The target is a bacterial HigB family toxin from a type II toxin-antitoxin system.

Target sequence: MRIIAWSTLAAYVEGHPETAVPLTRWRTLLRAAKWASMDDVRRAAPNATVLNAERVKFEVAGGKHRLIVVIDFGRQIAFVKFIGTHGEYDKIDALTVSRF

Starting antibody Fv, numbered sequentially along each chain: VH: QVQLQQSGAEVKKPGSSVKVSCKASGGFDEDGTISWVRQAPGQGLEWMGGIVLVFKFKNYAQKFQGRVTITADESTSTAYMELSSLRSEDTAVYYCAQENLLNDENDYWGKGTLVTVSS VL: SYVLTQPPSASGTPGQRVAISCSGSNSDTGLSKVHWYQQLPGAAPKLLIYSNNKRASGVPDRFSGSNSGTSASLAISRLQSEDEADYYCAASPSNKFPTVFGGGTKVTVL

A model of the two together, with the target as the first chain:
């Protein structure tokens, strides 16, 4: 599965170095993934919360950070919509946020 | 298996620069970091800086800040370390090493490049 | 400006236990992940112990590591003549890149 855009997450790591290892592990998971539905996401990623038909929230670095993606199952693309601290996540609408 | 192949020994004059190369013969580990470590004759190991390949994030030891530049060329799987304003105390063996972000076990070290700074 | 301090030398006879300490210069920041390297004469350093207490592939079980939070230790049980080398600790404060090396310890086998 392709990640759009990885450069957005790389910029976040520069300001939050504790996210480097968990985001590298997440990248490996997604690039290898062939998910066809949200049921596949739930089975493969215990740190994921399915928000609706297209959006998934991932907990990063022991839950201190939140990552939201939109998954296009047909094209096998994950679009990064939000990355931030737990406190920043509490201030956005997870179902509609589109910072990227 | 990745092997790190370093450029050959160099003799430099004070005030000049040196650029040492480090080629990963099996390609870079995508989740890898490349570090540069030097060892002066009869002295210990000294970390100079490194690059996190997946993020292109660079960091330098404070002692070398402003004199060292670390780069990587993904197309040739080659990392570079350039040290400017050379002095006699920069005479050392310069090592490159590759580690993996997901596995703390350090898998590969180059054989080292001797840089001699003499007038 | 993070400094790791090691004794400059240690010695023992074959069969003895030798321990090498590694301590940080700032007690408030502690040591989180400590690695140990062996350097034989004329060779590049080789990873011996990673993440405080895990042996690298092919390392005999007579090598062990520990970390108390502000001080780490490498122990060599049943010392052998081939253990005569320089040993370096290395740490990445707060699990961040970069790595800092200790000054090294020359182990002599009598």
């Amino acid at each position: 599965m392709r990640i759009i855009a990885w450069s957005t997450l790389a910029a976040y790591v520069e300001g939050h170095p504790e996210t480097a290892v968990p985001l590298t592990r997440w990248r490996t998971l997604l690039r290898a993934a062939k998910w066809a539905s949200m049921d596949d996401v739930r089975r493969a990623a215990p740190n994921a919360t399915v928000l609706n038909a297209e959006r998934v929230k991932f907990e990063v670095a022991g839950g201190k950070h939140r990552l939201i993606v939109v998954i296009d199952f047909g094209r096998q693309i994950a679009f990064v919509k939000f990355i931030g601290t737990h406190g920043e996540y509490d201030k956005i609408d997870a179902l509609t946020v589109s910072r990227f | 298996q990745v092997q790190l192949q370093q450029s050959g020994a160099e003799v430099k004059k004070p005030g000049s620069s040196v650029k040492v190369s480090c080629k990963a013969s099996g390609g870079f580990d995508e989740d890898g970091t490349i570090s540069w470590v030097r060892q002066a004759p009869g002295q210990g190991l000294e970390w100079m800086g490194g690059i996190v390949l997946v993020f292109k994030f660079k960091n330098y030891a404070q002692k070398f800040q402003g004199r060292v530049t670390i780069t990587a060329d993904e197309s040739t799987s080659t990392a570079y370390m350039e040290l400017s304003s050379l002095r006699s105390e920069d005479t050392a063996v310069y090592y490159c090493a590759q580690e993996n972000l997901l596995n703390d076990e350090n898998d590969y070290w180059g054989k080292g490049t001797l840089v001699t700074v003499s007038s | 400006s993070y400094v790791l301090t090691q004794p400059p030398s240690a010695s023992g006879t074959p069969g003895q236990r030798v321990a090498i300490s590694c301590s940080g210069s700032n007690s408030d920041t502690g040591l989180s992940k400590v690695h140990w390297y062996q350097q034989l004469p004329g060779a590049a350093p080789k990873l011996l112990i990673y993440s405080n207490n895990k042996r690298a592939s092919g390392v005999p079980d007579r090598f062990s590591g520990s970390n108390s939070g502000t001080s780490a230790s490498l122990a060599i049980s049943r010392l052998q003549s081939e253990d005569e080398a320089d040993y370096y600790c290395a740490a990445s404060p707060s699990n961040k890149f970069p790595t800092v090396f200790g000054g090294g310890t020359k182990v002599t086998v009598l």

All structures and binding changes described here were predicted by computation, and none was observed experimentally.

When heavy-chain D31N and light-chain F97L were applied, predicted binding strengthened greatly. The starting antibody could not be placed reliably on the toxin, but now Asn31 in CDR-H1 rested against target Thr24 and hydrogen-bonded to Thr28. Leu97 in CDR-L3 made no lasting contact. A neutral amide may have suited these threonines better than a carboxylate, although neither edit was tested alone. This variant became the parent sequence.

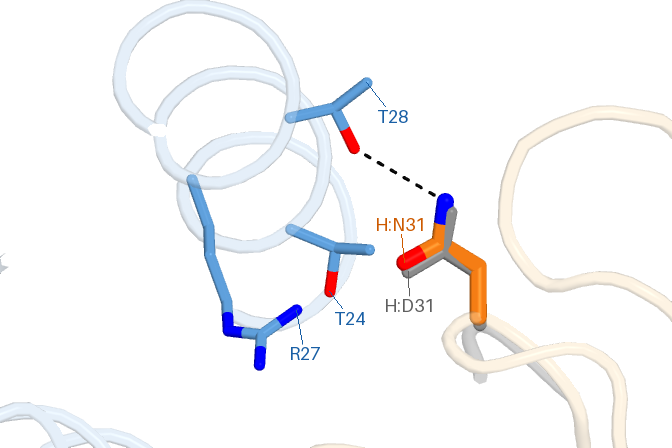
Heavy-chain D31N near target Thr24, Arg27 and Thr28, with the old side chain gray, the new one orange and target residues blue. The close-ups each come from a single predicted structure, whose polar contacts are dashed; some don't hold up in repeat predictions, and the text doesn't count them.

Relative to the parent sequence, heavy-chain E30A with L101I left the predicted association about the same. Ala30 gave up the salt bridges from Glu30 to target Arg27 and Arg31. In CDR-H3, Leu101 had only grazed target Val21 and Thr24, whereas Ile101 packed against Thr24. Either the salt bridges mattered little or the packing offset their loss. Neither edit was kept.

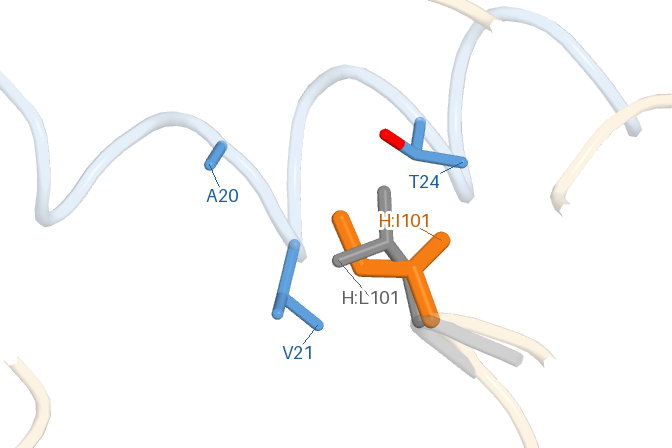
Heavy-chain L101I beside target Ala20, Val21 and Thr24.

The heavy-chain F55I and L102M variant was predicted to bind far more weakly than the parent sequence. Phe55 in CDR-H2 had lain against target Trp6, Ala10, Val13 and Ala20, and Leu102 in CDR-H3 against Thr24 and Arg25. No dependable binding mode remained. A branched isoleucine may have been unable to cover this hydrophobic patch as a flat ring did, though the methionine could also have contributed.

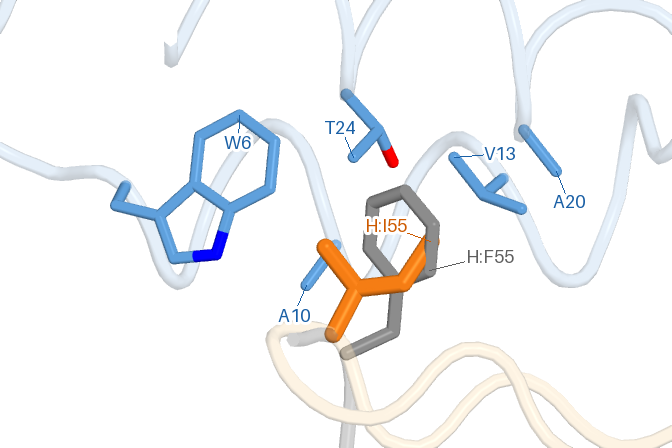
Heavy-chain F55I among target Trp6, Ala10, Val13, Ala20 and Thr24.

Heavy-chain E30D with F55I brought a large predicted loss in complex formation, again leaving the antibody's position uncertain. Aspartate kept the charge that had paired with target Arg27 and Arg31, but with shorter reach. Since an earlier variant had tolerated alanine there, removal of the Phe55 ring was the likelier cause.

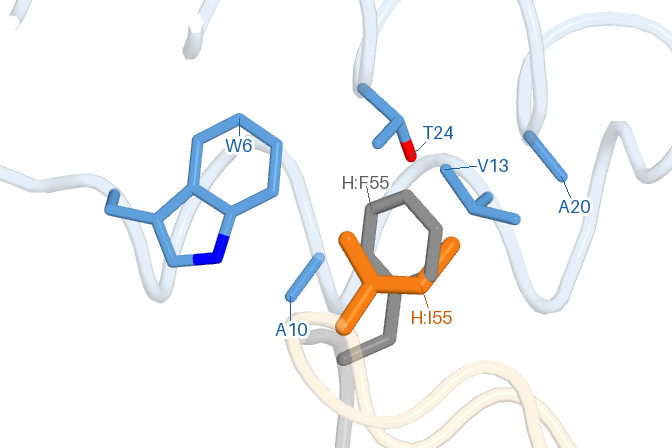
Heavy-chain F55I with target Trp6, Ala10, Val13, Ala20 and Thr24 around it.

With heavy-chain F55L and L101R, modelled binding weakened sharply, and no credible complex emerged. Leucine preserved the hydrophobicity of Phe55 but lacked its broad face. Arg101 also introduced a positive charge where leucine had brushed target Val21 and Thr24, next to Arg25. Poor fit and charge repulsion were both plausible.

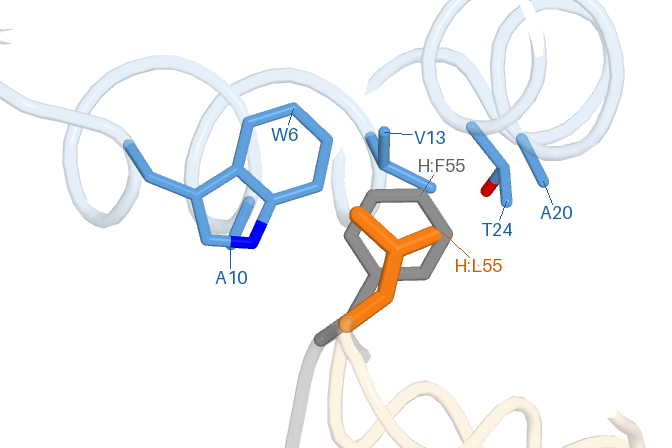
Heavy-chain F55L facing target Trp6, Ala10, Val13 and Ala20.

Compared with the parent sequence, heavy-chain F55Y with L101I did not appreciably alter the computed association. Tyr55 retained the ring contacts with target Trp6, Ala10, Val13 and Ala20, and added hydrogen bonds to the backbone of Ala20 and Thr24 and to the Thr24 side chain. Ile101 lay against target Val21. The patch thus accommodated tyrosine, but the extra bonds gave no net advantage in this pairing, and the parent sequence stood.

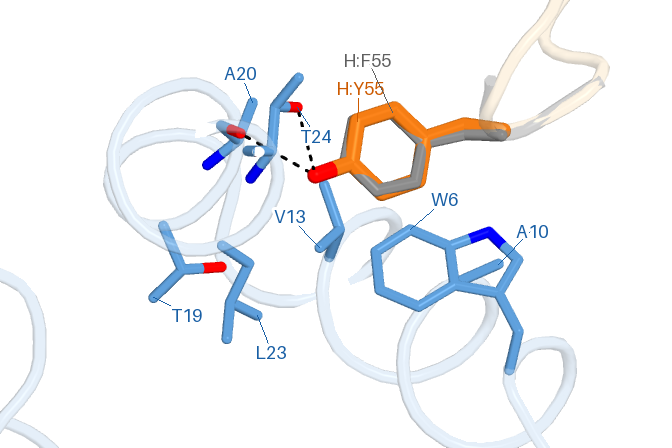
Heavy-chain F55Y near target Trp6, Val13, Ala20, Leu23 and Thr24.

The variant carrying heavy-chain L101N and light-chain N95K was expected to bind less strongly than the parent sequence. Asn101 packed against target Val21 and made a backbone hydrogen bond to Arg25, while Lys95 skimmed Glu18, where Asn95 had made no contact. Heavy-chain Val52, Val54 and Phe55 picked up target Ala20, Thr24 and Leu9, respectively. However, heavy-chain Glu30 lost its salt bridge to target Arg31, and Leu102 left Thr24. The interface appeared to have shifted, with the gains failing to repay the losses.

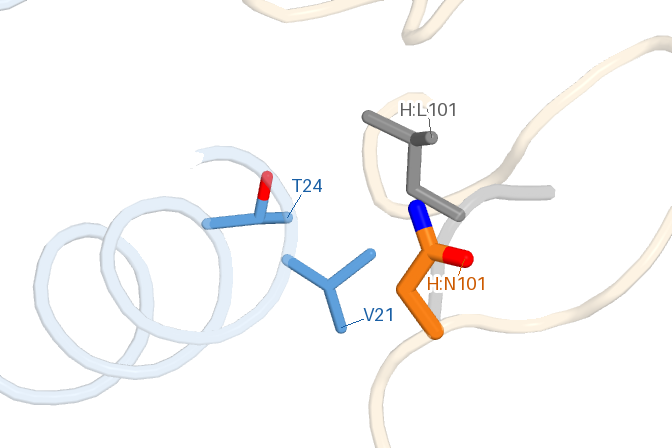
Heavy-chain L101N beside target Val21 and Thr24.

Heavy-chain E30Y, V54I and F55Y together produced a predicted loss in binding. Tyr55 formed the same hydrogen bonds as before. Ile54 preserved the backbone hydrogen bond from Val54 to target Trp6 and its packing against Trp6 and Arg27, and also reached Thr24. Tyr30 forfeited the salt bridges and found no replacement. Because the E30A variant had lost these without evident cost, the bulk of Tyr30 or Ile54 may have mattered, but the contacts did not settle this.

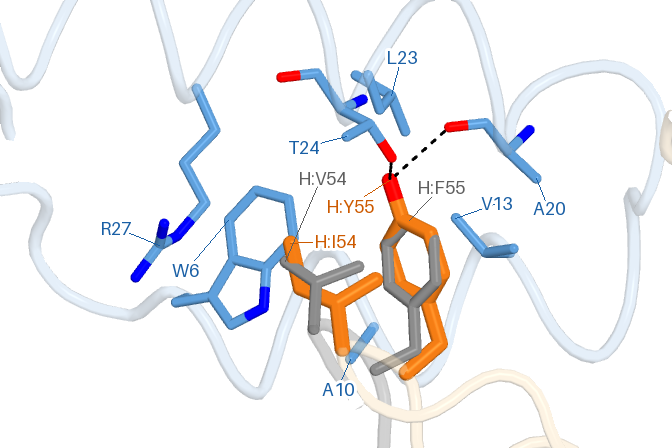
Heavy-chain F55Y and V54I near target Trp6, Ala20, Thr24 and Arg27.

When heavy-chain F55H and L102Y were introduced, predicted binding fell steeply, and the antibody had no well-defined placement. Histidine offered the hydrophobic patch around target Trp6 a smaller, more polar ring, while tyrosine put extra bulk where Leu102 had met target Thr24 and Arg25. Either could have disrupted the fit.

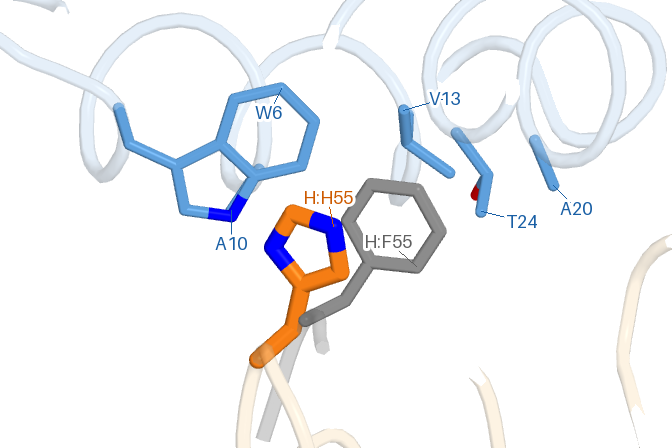
Heavy-chain F55H laid onto the parent sequence's pose, with target Trp6, Ala10, Val13 and Ala20.

Against the parent sequence, heavy-chain F55I with L102Q greatly weakened the modelled association, leaving no trustworthy pose. Glutamine made a packing position polar. Still, F55I had now given this result with three different partners, which pointed to the missing ring as the common cause.

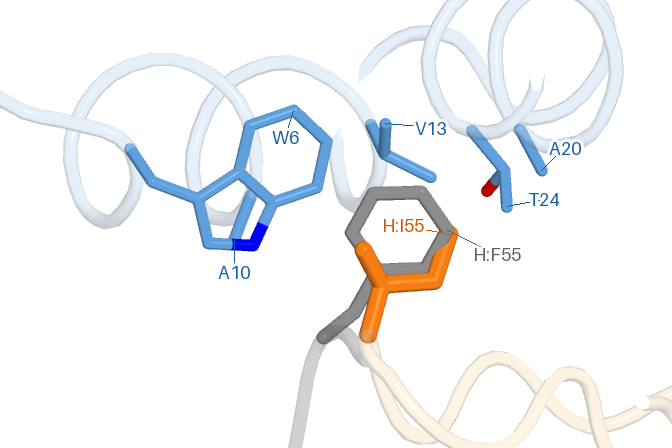
Heavy-chain F55I set against target Trp6, Ala10, Val13, Ala20 and Thr24.

The heavy-chain V54K and F55M variant was predicted to bind much less strongly, and its orientation on the toxin was unresolved. Val54 had packed against target Trp6 and Arg27, so lysine probably brought like charges together. Flexible methionine may also have been a poor substitute for the rigid Phe55 ring.

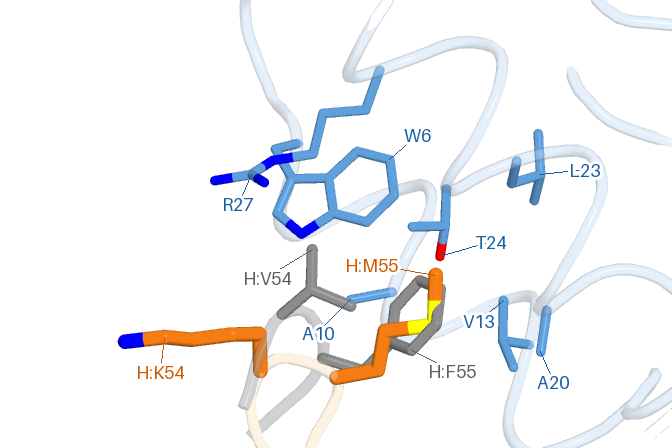
Heavy-chain F55M and V54K near target Trp6, Val13, Ala20 and Arg27.

For heavy-chain N31V, F55R and F57L, the computed consequence was a large loss in binding. No reliable complex was found. Val31 could not supply the side-chain hydrogen bond to target Thr28, Arg55 brought charge to the hydrophobic patch, and Leu57 replaced a CDR-H2 ring that had touched target Val13. The earlier variants made Arg55 the chief suspect, without isolating it.

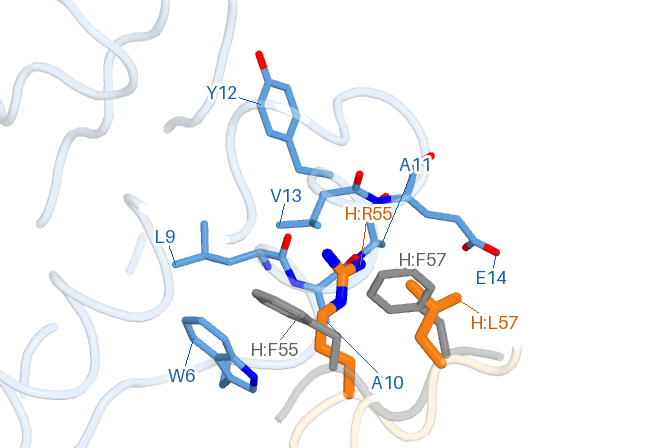
Heavy-chain F55R and F57L laid onto the parent sequence's pose, with target Trp6, Ala10, Val13 and Glu14.

When heavy-chain F57L was combined with light-chain P93D and S94K, predicted binding strengthened. Leu57 packed against target Glu14, whereas Phe57 had met Val13. In CDR-L3, position 93 stayed clear of the toxin, but Lys94 reached target Glu18, which serine had not. The long, positive side chain plausibly suited this acidic spot, although the contact was packing rather than a salt bridge. All three edits entered the parent sequence, their individual contributions unknown.

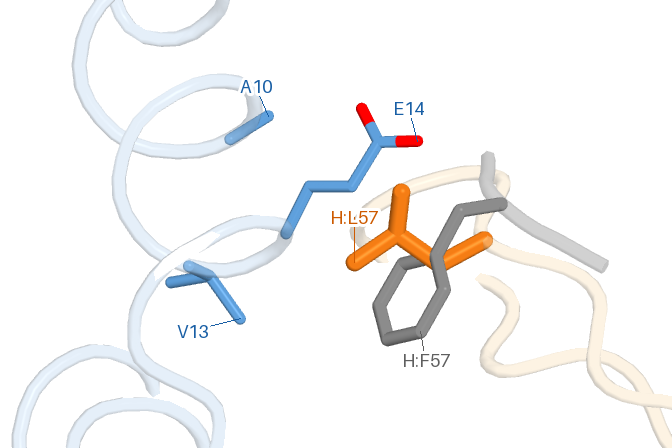
Heavy-chain F57L beside target Ala10, Val13 and Glu14.

Relative to this new parent sequence, heavy-chain K56G and L57Y with light-chain G30A weakened the predicted association. Tyr57 kept the contact with target Glu14, and heavy-chain Phe55 gained one with target Leu23. Neither heavy-chain position 56 nor light-chain position 30 engaged the toxin before or after. The contacts offered no explanation, though glycine may have loosened CDR-H2.

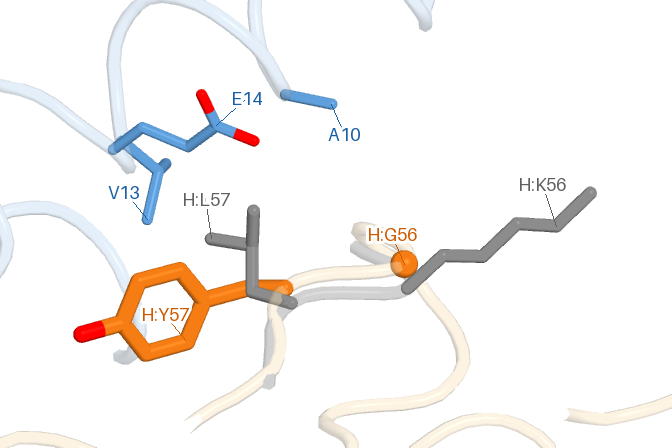
Heavy-chain L57Y and K56G near target Ala10, Val13 and Glu14.

The variant with heavy-chain F55Y and light-chain S92W was modelled as binding more strongly than the parent sequence. Tyr55 again covered the hydrophobic patch and hydrogen-bonded to target Ala20 and Thr24. Trp92, like the serine before it, had no stable contact. The hydroxyl was an attractive explanation, but earlier F55Y variants had not improved, so the surrounding sequence or an indirect effect of Trp92 may have mattered. Both edits were carried forward.

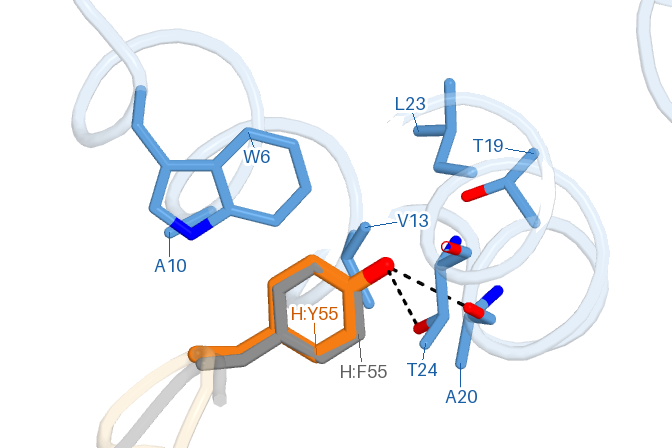
Heavy-chain F55Y among target Trp6, Ala10, Val13, Ala20 and Thr24.

Heavy-chain Y55F with K56G resulted in a predicted loss in complex formation. Phe55 kept the ring packing but lost the hydrogen bonds to target Ala20 and Thr24, and position 56 remained out of contact. This fitted a useful role for the hydroxyl, but K56G had also appeared in another weakened variant and could have been responsible. The parent sequence was retained.

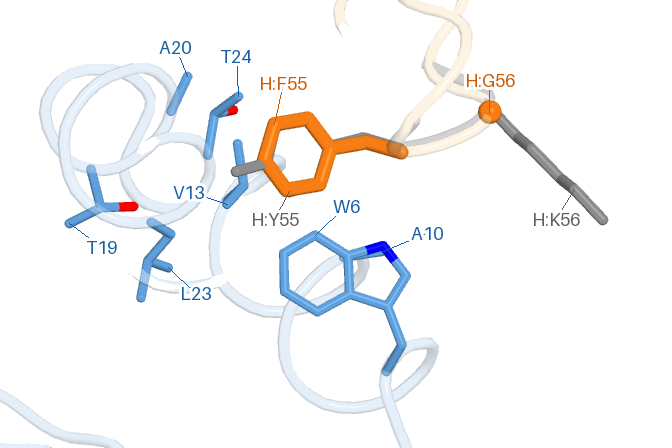
Heavy-chain Y55F and K56G near target Trp6, Val13, Ala20 and Thr24.

The best design therefore carried heavy-chain D31N, F55Y and F57L with light-chain S92W, P93D, S94K and F97L. It was predicted to bind far better than the starting antibody, with moderate confidence in the modelled interface.

Final sequence: VH: QVQLQQSGAEVKKPGSSVKVSCKASGGFDENGTISWVRQAPGQGLEWMGGIVLVYKLKNYAQKFQGRVTITADESTSTAYMELSSLRSEDTAVYYCAQENLLNDENDYWGKGTLVTVSS VL: SYVLTQPPSASGTPGQRVAISCSGSNSDTGLSKVHWYQQLPGAAPKLLIYSNNKRASGVPDRFSGSNSGTSASLAISRLQSEDEADYYCAAWDKNKLPTVFGGGTKVTVL

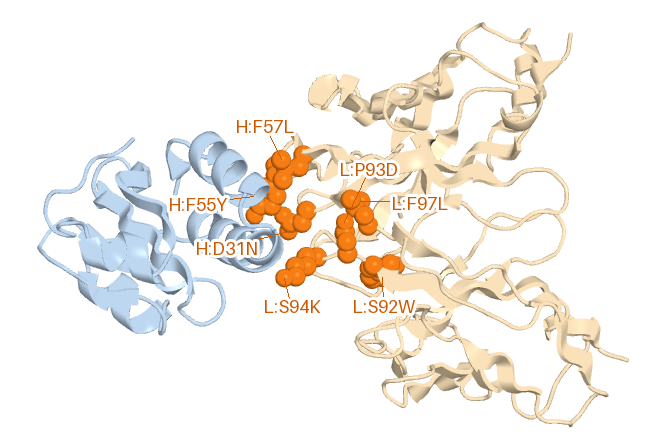
The whole final complex, with the target pale blue, the antibody pale orange and side chains that differ from the start as orange spheres.

On this helical face of the toxin, the predictions favored above all phenylalanine or tyrosine at heavy-chain position 55, covering target Trp6, Ala10, Val13 and Ala20, with tyrosine also hydrogen-bonding to Ala20 and Thr24. Around it they favored moderately sized, uncharged heavy-chain residues: Val54 against target Trp6 and Arg27, Leu57 against Val13 and Glu14, leucine or isoleucine at position 101 near Thr24, and Leu102 against Thr24 and Arg25. Heavy-chain Asn31 also lay against target Thr24, though its early hydrogen bond to Thr28 was absent from the final model. At the edges, light-chain Lys94 met target Pro17 and Glu18, and heavy-chain Glu30 paired with target Arg27 and Arg31, although those salt bridges seemed dispensable.

The predictions most clearly disfavored aliphatic, charged or small polar-ring replacements at heavy-chain position 55. More tentatively, since every edit was tested alongside others, they argued against glycine at heavy-chain position 56 and against positive charge at heavy-chain positions 54 and 101, close to the target's arginines.